# Reviewing an antibody Fv against a Chloroflexota YlxR family protein

The only tryptophan in the target, a YlxR family protein from Chloroflexota, sits on a helix in the site this antibody Fv covers. Nothing here has been tested at the bench: structures and binding outcomes all come from computation.

Target sequence: MSPKKKHRPQRTCIACREVKDKQALLRIVRTSEQRIVVDETGKAQGRGAYLCKQVACWQKALDRGIIGRALKAPLTDQDAEALRQYASEIL

Starting Fv: VH: EVQLVESGGGVVQPGGSLRLSCAVSGFTVSSAAMHWVRQAPGKGLDWVSLILKGGGDKYYADSVKGRFTISRDSSKNSLYLQMNSLRTEDTALYYCAKMVVIIKSKLLAALLIWGQGTMVTVSS VL: DIQMTQSPSSLSASVGDRVTITCRASQSIDSSLNWYQQKPGKAPKLLIYVASSLQSGVPSRFSGSGSGTDFTLTISSLQPEDFATYYCQQYYTNPPTFGPGTKVDIK

A model of the two together, with the target as the first chain:
């Protein structure tokens, strides 16, 4: 049977496409109200995507329509600015 | 006025230790990502270490991993670099620097505010 | 790690000359590049961020261009206060890395 080793969940950053431990990434989520927000707990319901804690990944995702494609919803200017402000405060 | 003042440099033998300090004024040390950058005499800039704001993920250049530790102390509003197992190639002027992460609505990572540096000389 | 190179390593120029300095990254870094100026005995000073954006207080004779792997800093008309060493720096991935520098001297 399979080994008893602990599994560390990993996710792919939607900007740089690198695989990292989930704890090294920030989750963004489309809510039932069709807003795109940061999911600080990791438990918010909805379609999610992950970004590295690197400023360049956030800028690339915000500039290139990556977030809207990953979450299958348009990123409004309001949500984009909130995400940009969040990144500037955390990073 | 924002100001960074480094101290704690000196002359040590190979294998020795030093602790550098960066006194921060004009902002709270934990509210910005902070870097150490060094420059050997007559040479270029060499990035050493970074501590992110808040809970503070830490990053190190490969040449210093396992020997140097970046930290900060909010009660003294200071950034530190603990340097152990020093080598002659660590001889340099050591700067601390404050990172800016947004200018005119663009996200970036640039070293906007620098101290004047503290000199570390490692020689036998 | 992303390695940065600069060309030339040094140059001599006259006041009024157009000076061009290049920086190359070992892989694409999009526009995640800064330029710094450093005069002897002084700390570096940010000139250009995000490849082409001029920092506040920097004279308009300085400009940056490029994306991907190849970047250029241009001084359109060199002034006496521009004698310094210029460094590019990528911030696309950690660890951030500097180029080796280009020294600009008066002829």
């Amino acid at each position: 049977m399979s080994p008893k080793k602990k599994h560390r969940p990993q996710r792919t950053c939607i900007a740089c496409r690198e695989v990292k431990d989930k704890q090294a990434l920030l989750r963004i989520v489309r809510t039932s109200e069709q807003r795109i927000v940061v999911d600080e707990t990791g438990k918010a319901q909805g379609r999610g995507a992950y970004l590295c804690k690197q400023v360049a990944c956030w800028q690339k995702a915000l500039d290139r329509g990556i977030i809207g494609r990953a979450l299958k919803a348009p990123l409004t200017d309001q949500d984009a600015e909130a995400l940009r402000q969040y990144a500037s405060e955390i990073l | 006025e924002v100001q960074l003042v480094e101290s704690g440099g000196g002359v040590v033998q190979p294998g020795g230790s030093l602790r550098l300090s960066c006194a921060v004024s004009g902002f709270t040390v934990s509210s910005a990502a902070m870097h150490w950058v060094r420059q050997a005499p007559g040479k270029g800039l060499d990035w050493v270490s970074l501590i992110l704001k808040g809970g503070g993920d830490k990053y190190y250049a490969d040449s210093v991993k396992g020997r140097f530790t970046i930290s900060r102390d909010s009660s003294k509003n200071s950034l530190y670099l603990q340097m152990n197992s020093l080598r002659t190639e660590d001889t340099a002027l050591y700067y601390c620097a404050k990172m800016v992460v947004i200018i005119k609505s663009k996200l970036l990572a640039a070293l906007l505010i620098w101290g004047q540096g503290t000199m570390v000389t490692v020689s036998s | 790690d992303i390695q940065m190179t600069q060309s030339p390593s040094s140059l001599s120029a006259s006041v009024g000359d157009r000076v061009t300095i290049t920086c190359r990254a070992s892989q694409s870094i999009d526009s995640s590049l800064n330029w710094y100026q450093q005069k002897p005995g002084k700390a570096p000073k940010l000139l250009i961020y995000v490849a082409s954006s001029l920092q506040s207080g920097v004279p308009s004779r300085f400009s940056g261009s490029g994306s991907g792997t190849d970047f250029t800093l241009t001084i359109s008309s060199l002034q006496p206060e521009d004698f310094a060493t210029y460094y590019c720096q990528q911030y696309y991935t950690n660890p951030p890395t500097f180029g080796p520098g280009t020294k600009v001297d008066i002829k």

Numbering runs sequentially along each chain and follows no antibody scheme. Binder residues are labelled heavy or light, and all others are the target's.

At the start, heavy L107 in CDR-H3 nestles against W58, Q59, R84, A87 and S88, while heavy K53 in CDR-H2 covers the target's C-terminal end. Light D30 forms salt bridges with K60 and R64. Each step modifies the template, the best design up to that point, and is compared with it.

## Step 1: heavy G54R

Heavy G54R increases predicted affinity and enters the template. Glycine at this CDR-H2 position has no lasting contact, whereas arginine lies against I90. Its reach probably helps, and its charge may suit nearby E89, although no salt bridge appears.

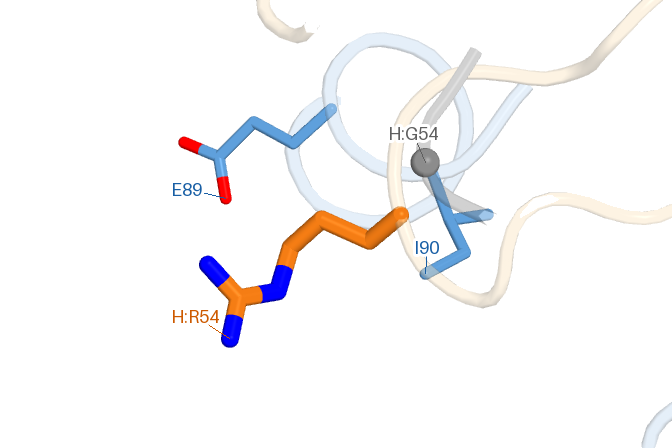
Heavy G54R beside E89 and I90, with the old residue gray, the new side chain orange and target residues blue. Throughout, dashed lines are the polar contacts of just the one model drawn; only those that persist from model to model count as bonds in the text.

## Step 2: light Y91E

With light Y91E in CDR-L3, the design ranks worse. Both residues only graze A56, but a carboxylate is plausibly a poor neighbour for that methyl group. CDR-H3 also rearranges: heavy I102 leaves R84 and S88 as heavy I103 meets Q85 and S88.

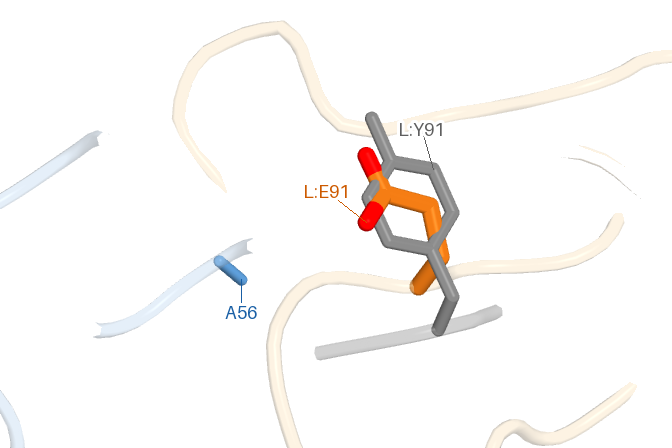
Light Y91E and target A56.

## Step 3: heavy V101F and S105Y

Heavy V101F and S105Y, both in CDR-H3, make the modelled interface deteriorate sharply. Phenylalanine keeps valine's contacts with V55 and S88 and adds L91, but tyrosine loses serine's backbone hydrogen bond to R84. Heavy I102 and L107 also give up packing. The added bulk may unseat the loop, though neither ring can be blamed alone.

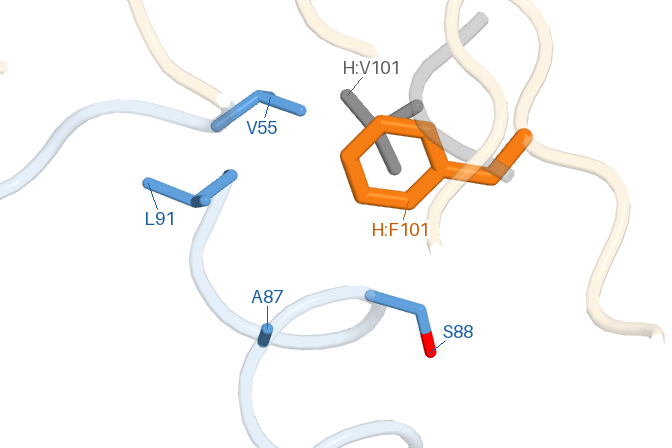
Heavy V101F with target V55, A87, S88 and L91.

## Step 4: heavy R54V

Heavy R54V is expected to give a weaker binder. Valine still rests on I90, so that contact alone seems not to explain arginine's advantage. Next door, heavy K53 loses its hydrogen bond to the S88 backbone and its contact with L91.

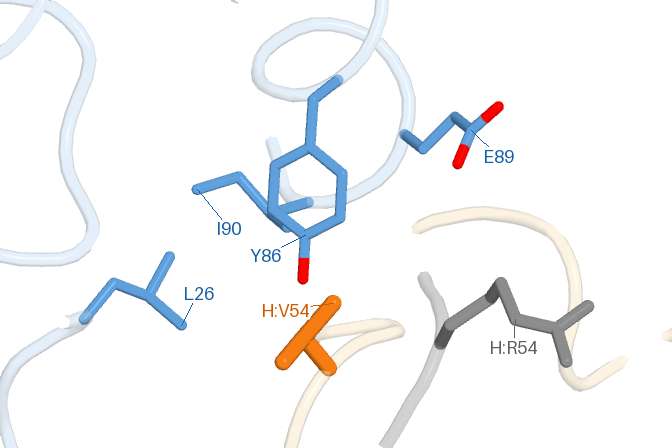
Heavy R54V among target L26, Y86, E89 and I90.

## Step 5: heavy L52Y and D57T

Predicted affinity decreases when heavy L52Y and D57T are combined in CDR-H2. Tyrosine only brushes L91, where leucine packs, and neutral threonine cannot replace aspartate's salt bridge to target K53. Light T93 and N94 also lose their hydrogen bonds to Q54. Either substitution could be responsible.

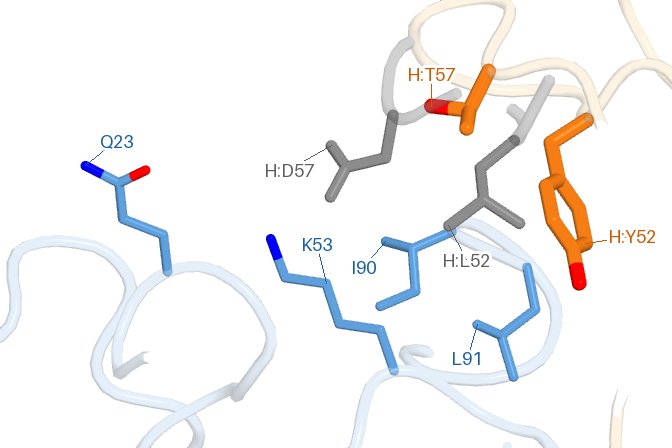
Heavy L52Y and D57T with target Q23, K53, I90 and L91.

## Step 6: heavy A109L and light S32G

The pairing of heavy A109L in CDR-H3 with light S32G in CDR-L1 ranks worse. Alanine sits against V55 but leucine does not, perhaps because the space is too tight. Glycine drops serine's faint contact with A56, and heavy I102 leaves R84 and S88. The two effects cannot be separated.

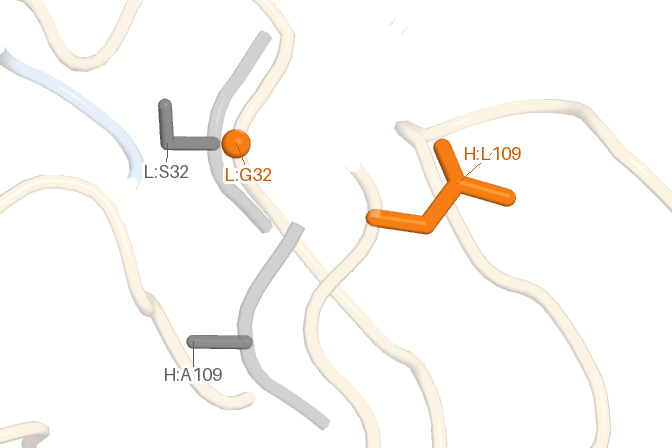
Heavy A109L and light S32G, with the old binder laid onto the new pose and no target residue close enough to draw.

## Step 7: heavy L108V

Heavy L108V leaves predicted affinity essentially unchanged, and the template stays. Either side chain merely skims V55, which may explain the tolerance. The heavy S105 bond to R84 and the heavy L107 contact with S88 disappear at no evident cost.

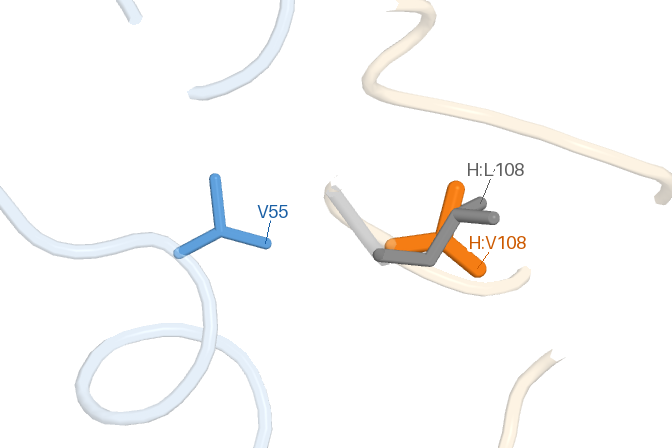
Heavy L108V next to target V55.

## Step 8: heavy L107V and L108V

Combining heavy L107V with L108V makes the modelled interface deteriorate. Valine at heavy 107 reaches only V55 and Q59, giving up W58, R84, A87, S88 and the backbone hydrogen bond to Q59. Valine at heavy 108 makes no stable contact. Since heavy L108V alone is neutral, the likely cause is heavy L107V, too short to span the two helices.

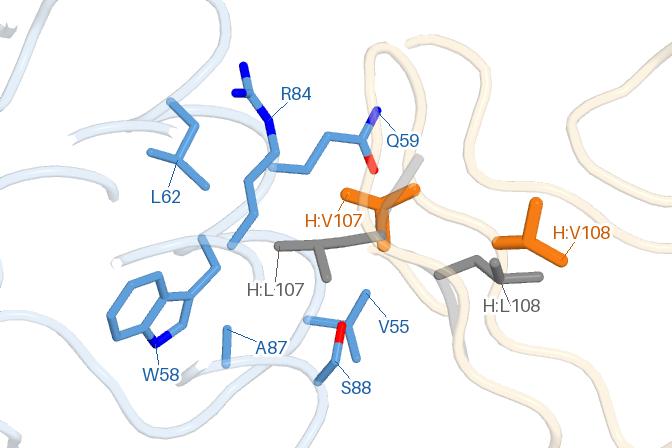
Heavy L107V and L108V with target V55, W58, Q59, L62, R84, A87 and S88.

## Step 9: heavy R54E

Reversing the charge with heavy R54E decreases predicted affinity. Glutamate loses arginine's contact with I90, and heavy A109 comes off V55. Repulsion from E89 is a reasonable inference.

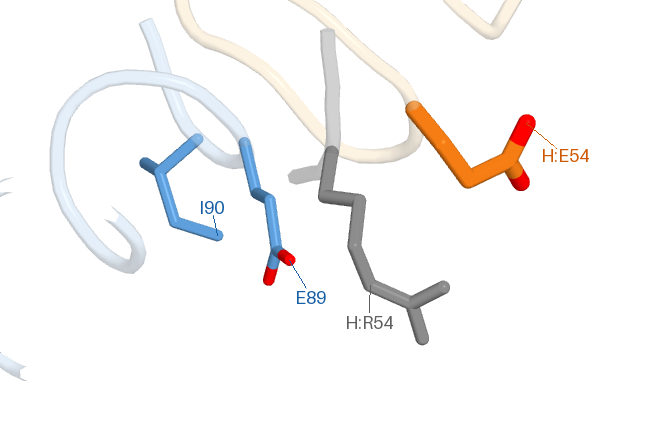
Heavy R54E near target E89 and I90.

## Step 10: heavy D57H

The heavy D57H variant is expected to be a weaker binder. Histidine settles against A24, abandoning aspartate's packing and salt bridge with target K53. A small nonpolar contact seems a poor trade for that charge pair.

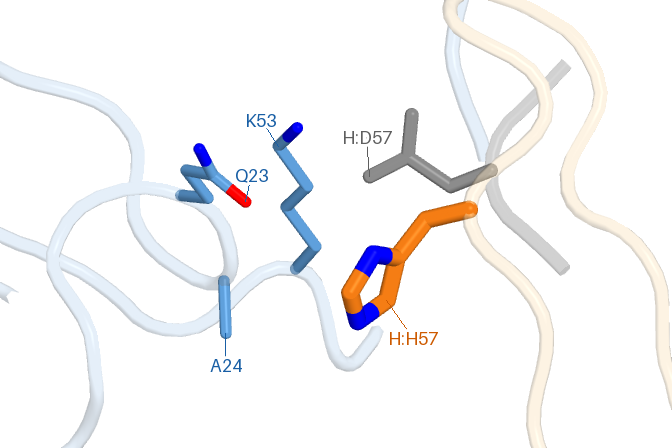
Heavy D57H with target Q23, A24 and K53.

## Step 11: heavy K53G

Heavy K53G brings a large increase in predicted affinity and is carried forward. Lysine bonds to the S88 backbone and packs along E89, I90 and L91, which glycine hardly touches. Its neighbours gain, however: heavy R54 forms a salt bridge and a backbone-to-backbone hydrogen bond with E89, and heavy G55 pairs its backbone with that of I90. Removing the side chain probably gives CDR-H2 the room or flexibility to lie along the target's main chain.

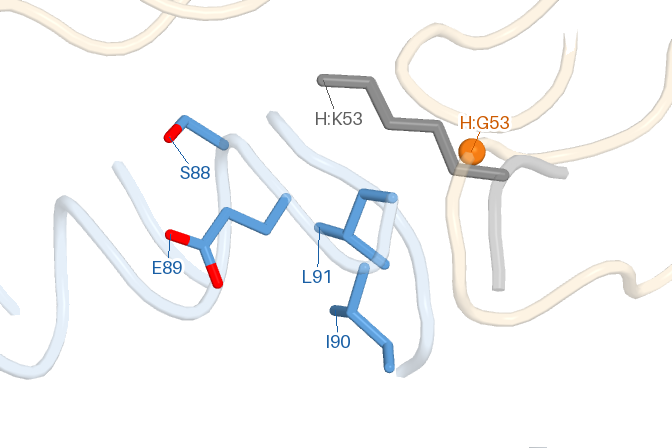
Heavy K53G beside target S88, E89, I90 and L91.

## Step 12: light T93Q

Light T93Q in CDR-L3 ranks about level with the template and is not kept. Threonine is only marginally in contact with Q54 here. The longer glutamine also brushes E18, but engages neither firmly.

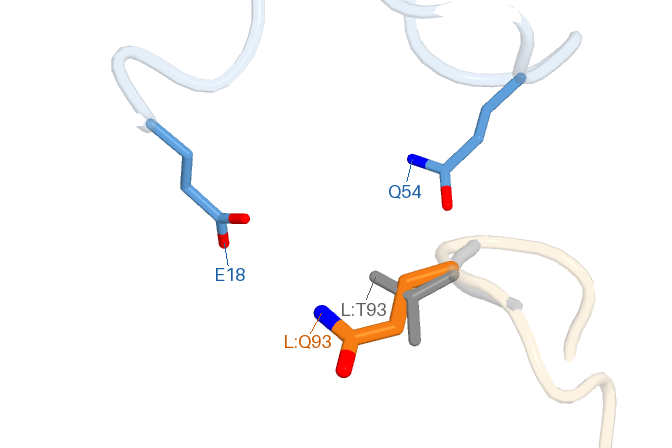
Light T93Q with target E18 and Q54.

## Step 13: heavy V101I and L111I

The modelled interface deteriorates with heavy V101I and L111I in CDR-H3. Isoleucine at heavy 101 keeps S88 but trades V55 for L91, while heavy 111 stays clear of the target in both forms. The pose shifts, breaking both CDR-H2 backbone bonds to E89 and I90. That may explain the decline, though either substitution could trigger it.

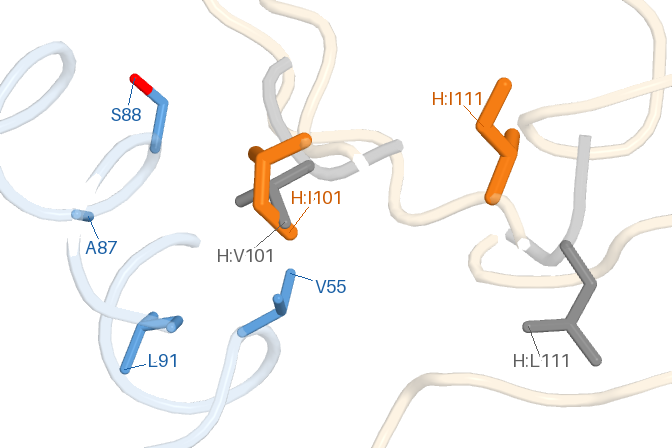
Heavy V101I and L111I with target V55, A87, S88 and L91.

## Step 14: heavy G55N and D57E

Together, heavy G55N and D57E rank worse. Asparagine keeps the backbone bond to I90 and adds packing there. Glutamate keeps the salt bridge to target K53 but loses aspartate's packing on it. The contacts offer no clear explanation.

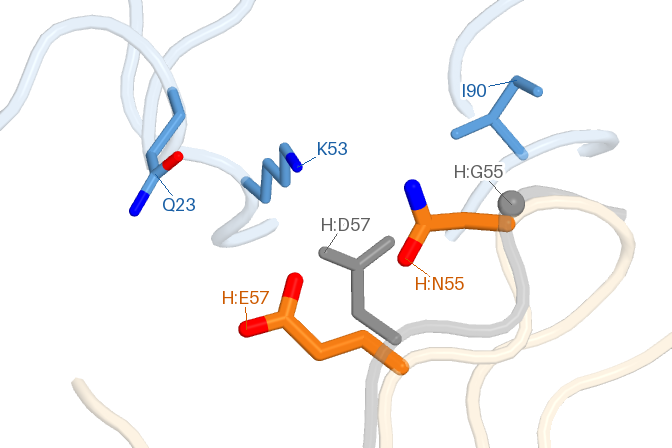
Heavy G55N and D57E with target Q23, K53 and I90.

## Step 15: heavy L108F

Heavy L108F is expected to make a much weaker binder. The ring only grazes V55 and Q59, and the backbone bond to I90 passes from heavy G55 to heavy G53. These modest changes hardly account for the drop. Since valine is tolerated here, aromatic bulk may strain CDR-H3.

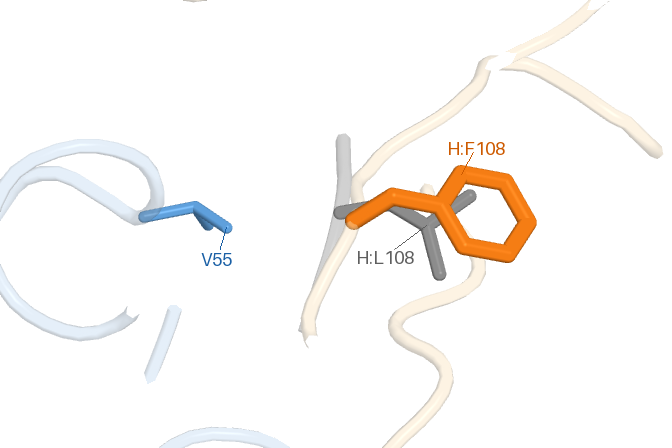
Heavy L108F next to target V55.

## Step 16: light Y91W and P96W

With light Y91W and P96W in CDR-L3, the modelled interface improves, and both join the template. Tyrosine only skims A56 and Q59, whereas the broader indole packs against V55 and A56, a good chemical match for this nonpolar patch. Light 96 has no persistent target contact before or after, but could shape the loop, so the gain belongs to the pair.

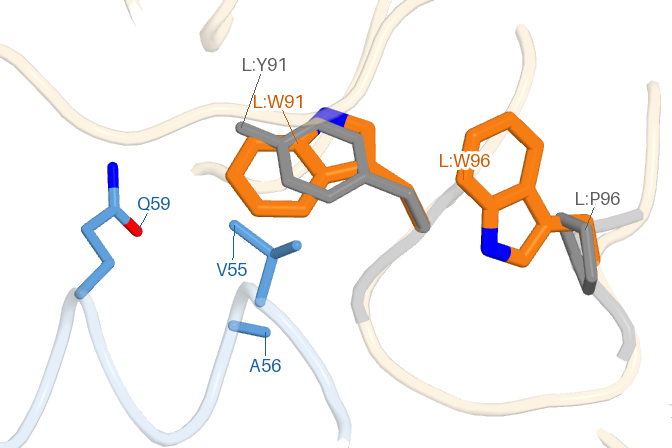
Light Y91W and P96W with target V55, A56 and Q59.

## Step 17: heavy R54Y

Predicted affinity decreases with heavy R54Y. Tyrosine stays on I90 but loses both of arginine's bonds to E89, and heavy G55 loses its bond to I90. New hydrogen bonds from heavy S31 and A33 to E89 apparently do not compensate.

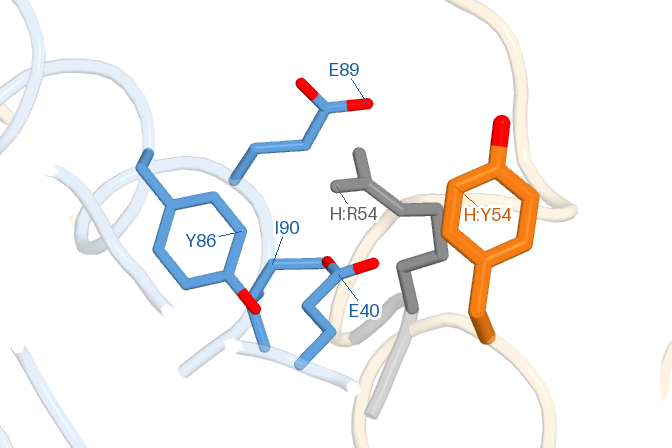
Heavy R54Y among target E40, Y86, E89 and I90.

## The resulting design

The best design is the template from step 16, carrying heavy K53G and G54R with light Y91W and P96W. It ranks far better than the start, and its interface is predicted with confidence.

Final Fv: VH: EVQLVESGGGVVQPGGSLRLSCAVSGFTVSSAAMHWVRQAPGKGLDWVSLILGRGGDKYYADSVKGRFTISRDSSKNSLYLQMNSLRTEDTALYYCAKMVVIIKSKLLAALLIWGQGTMVTVSS VL: DIQMTQSPSSLSASVGDRVTITCRASQSIDSSLNWYQQKPGKAPKLLIYVASSLQSGVPSRFSGSGSGTDFTLTISSLQPEDFATYYCQQWYTNPWTFGPGTKVDIK

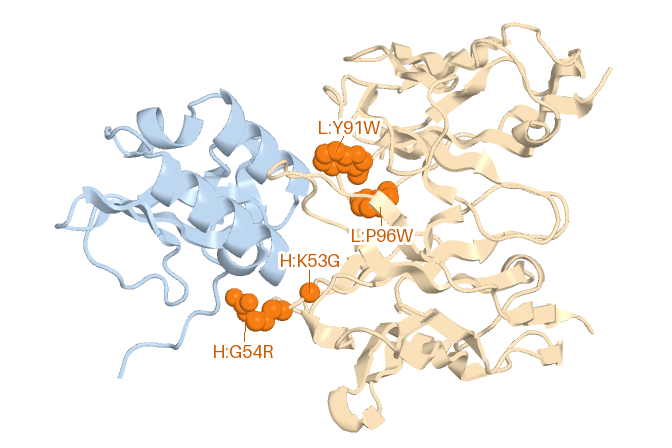
The whole final complex, with the target pale blue, the binder pale orange and side chains that differ from the start as orange spheres.

## What this target wants from a binder

Along the target's C-terminal end, the predictions favor a close backbone approach, with glycine at heavy 53 and main-chain bonds from heavy R54 and G55 to E89 and I90. Arginine, which also pairs with the E89 side chain, outranks glycine, valine, glutamate and tyrosine at heavy 54. Heavy L52 covers L91, and aspartate is the preferred partner at heavy 57 for target K53.

Across the helices, they favor fitted aliphatic side chains: heavy L107 against W58, Q59, R84 and A87, heavy I102 on R84 and S88, and small heavy V101 and A109 on V55. Light W91, introduced together with light W96, covers V55 and A56. Light T93 and N94 bond to Q54, and light D30 pairs with K60 and R64, though its contribution is untested.

The predictions disfavor acids at heavy 54 or light 91, shortening heavy L107, and losing the charge at heavy 57. Every design that adds bulk to CDR-H3 also ranks worse, though only heavy L108F shows this in isolation.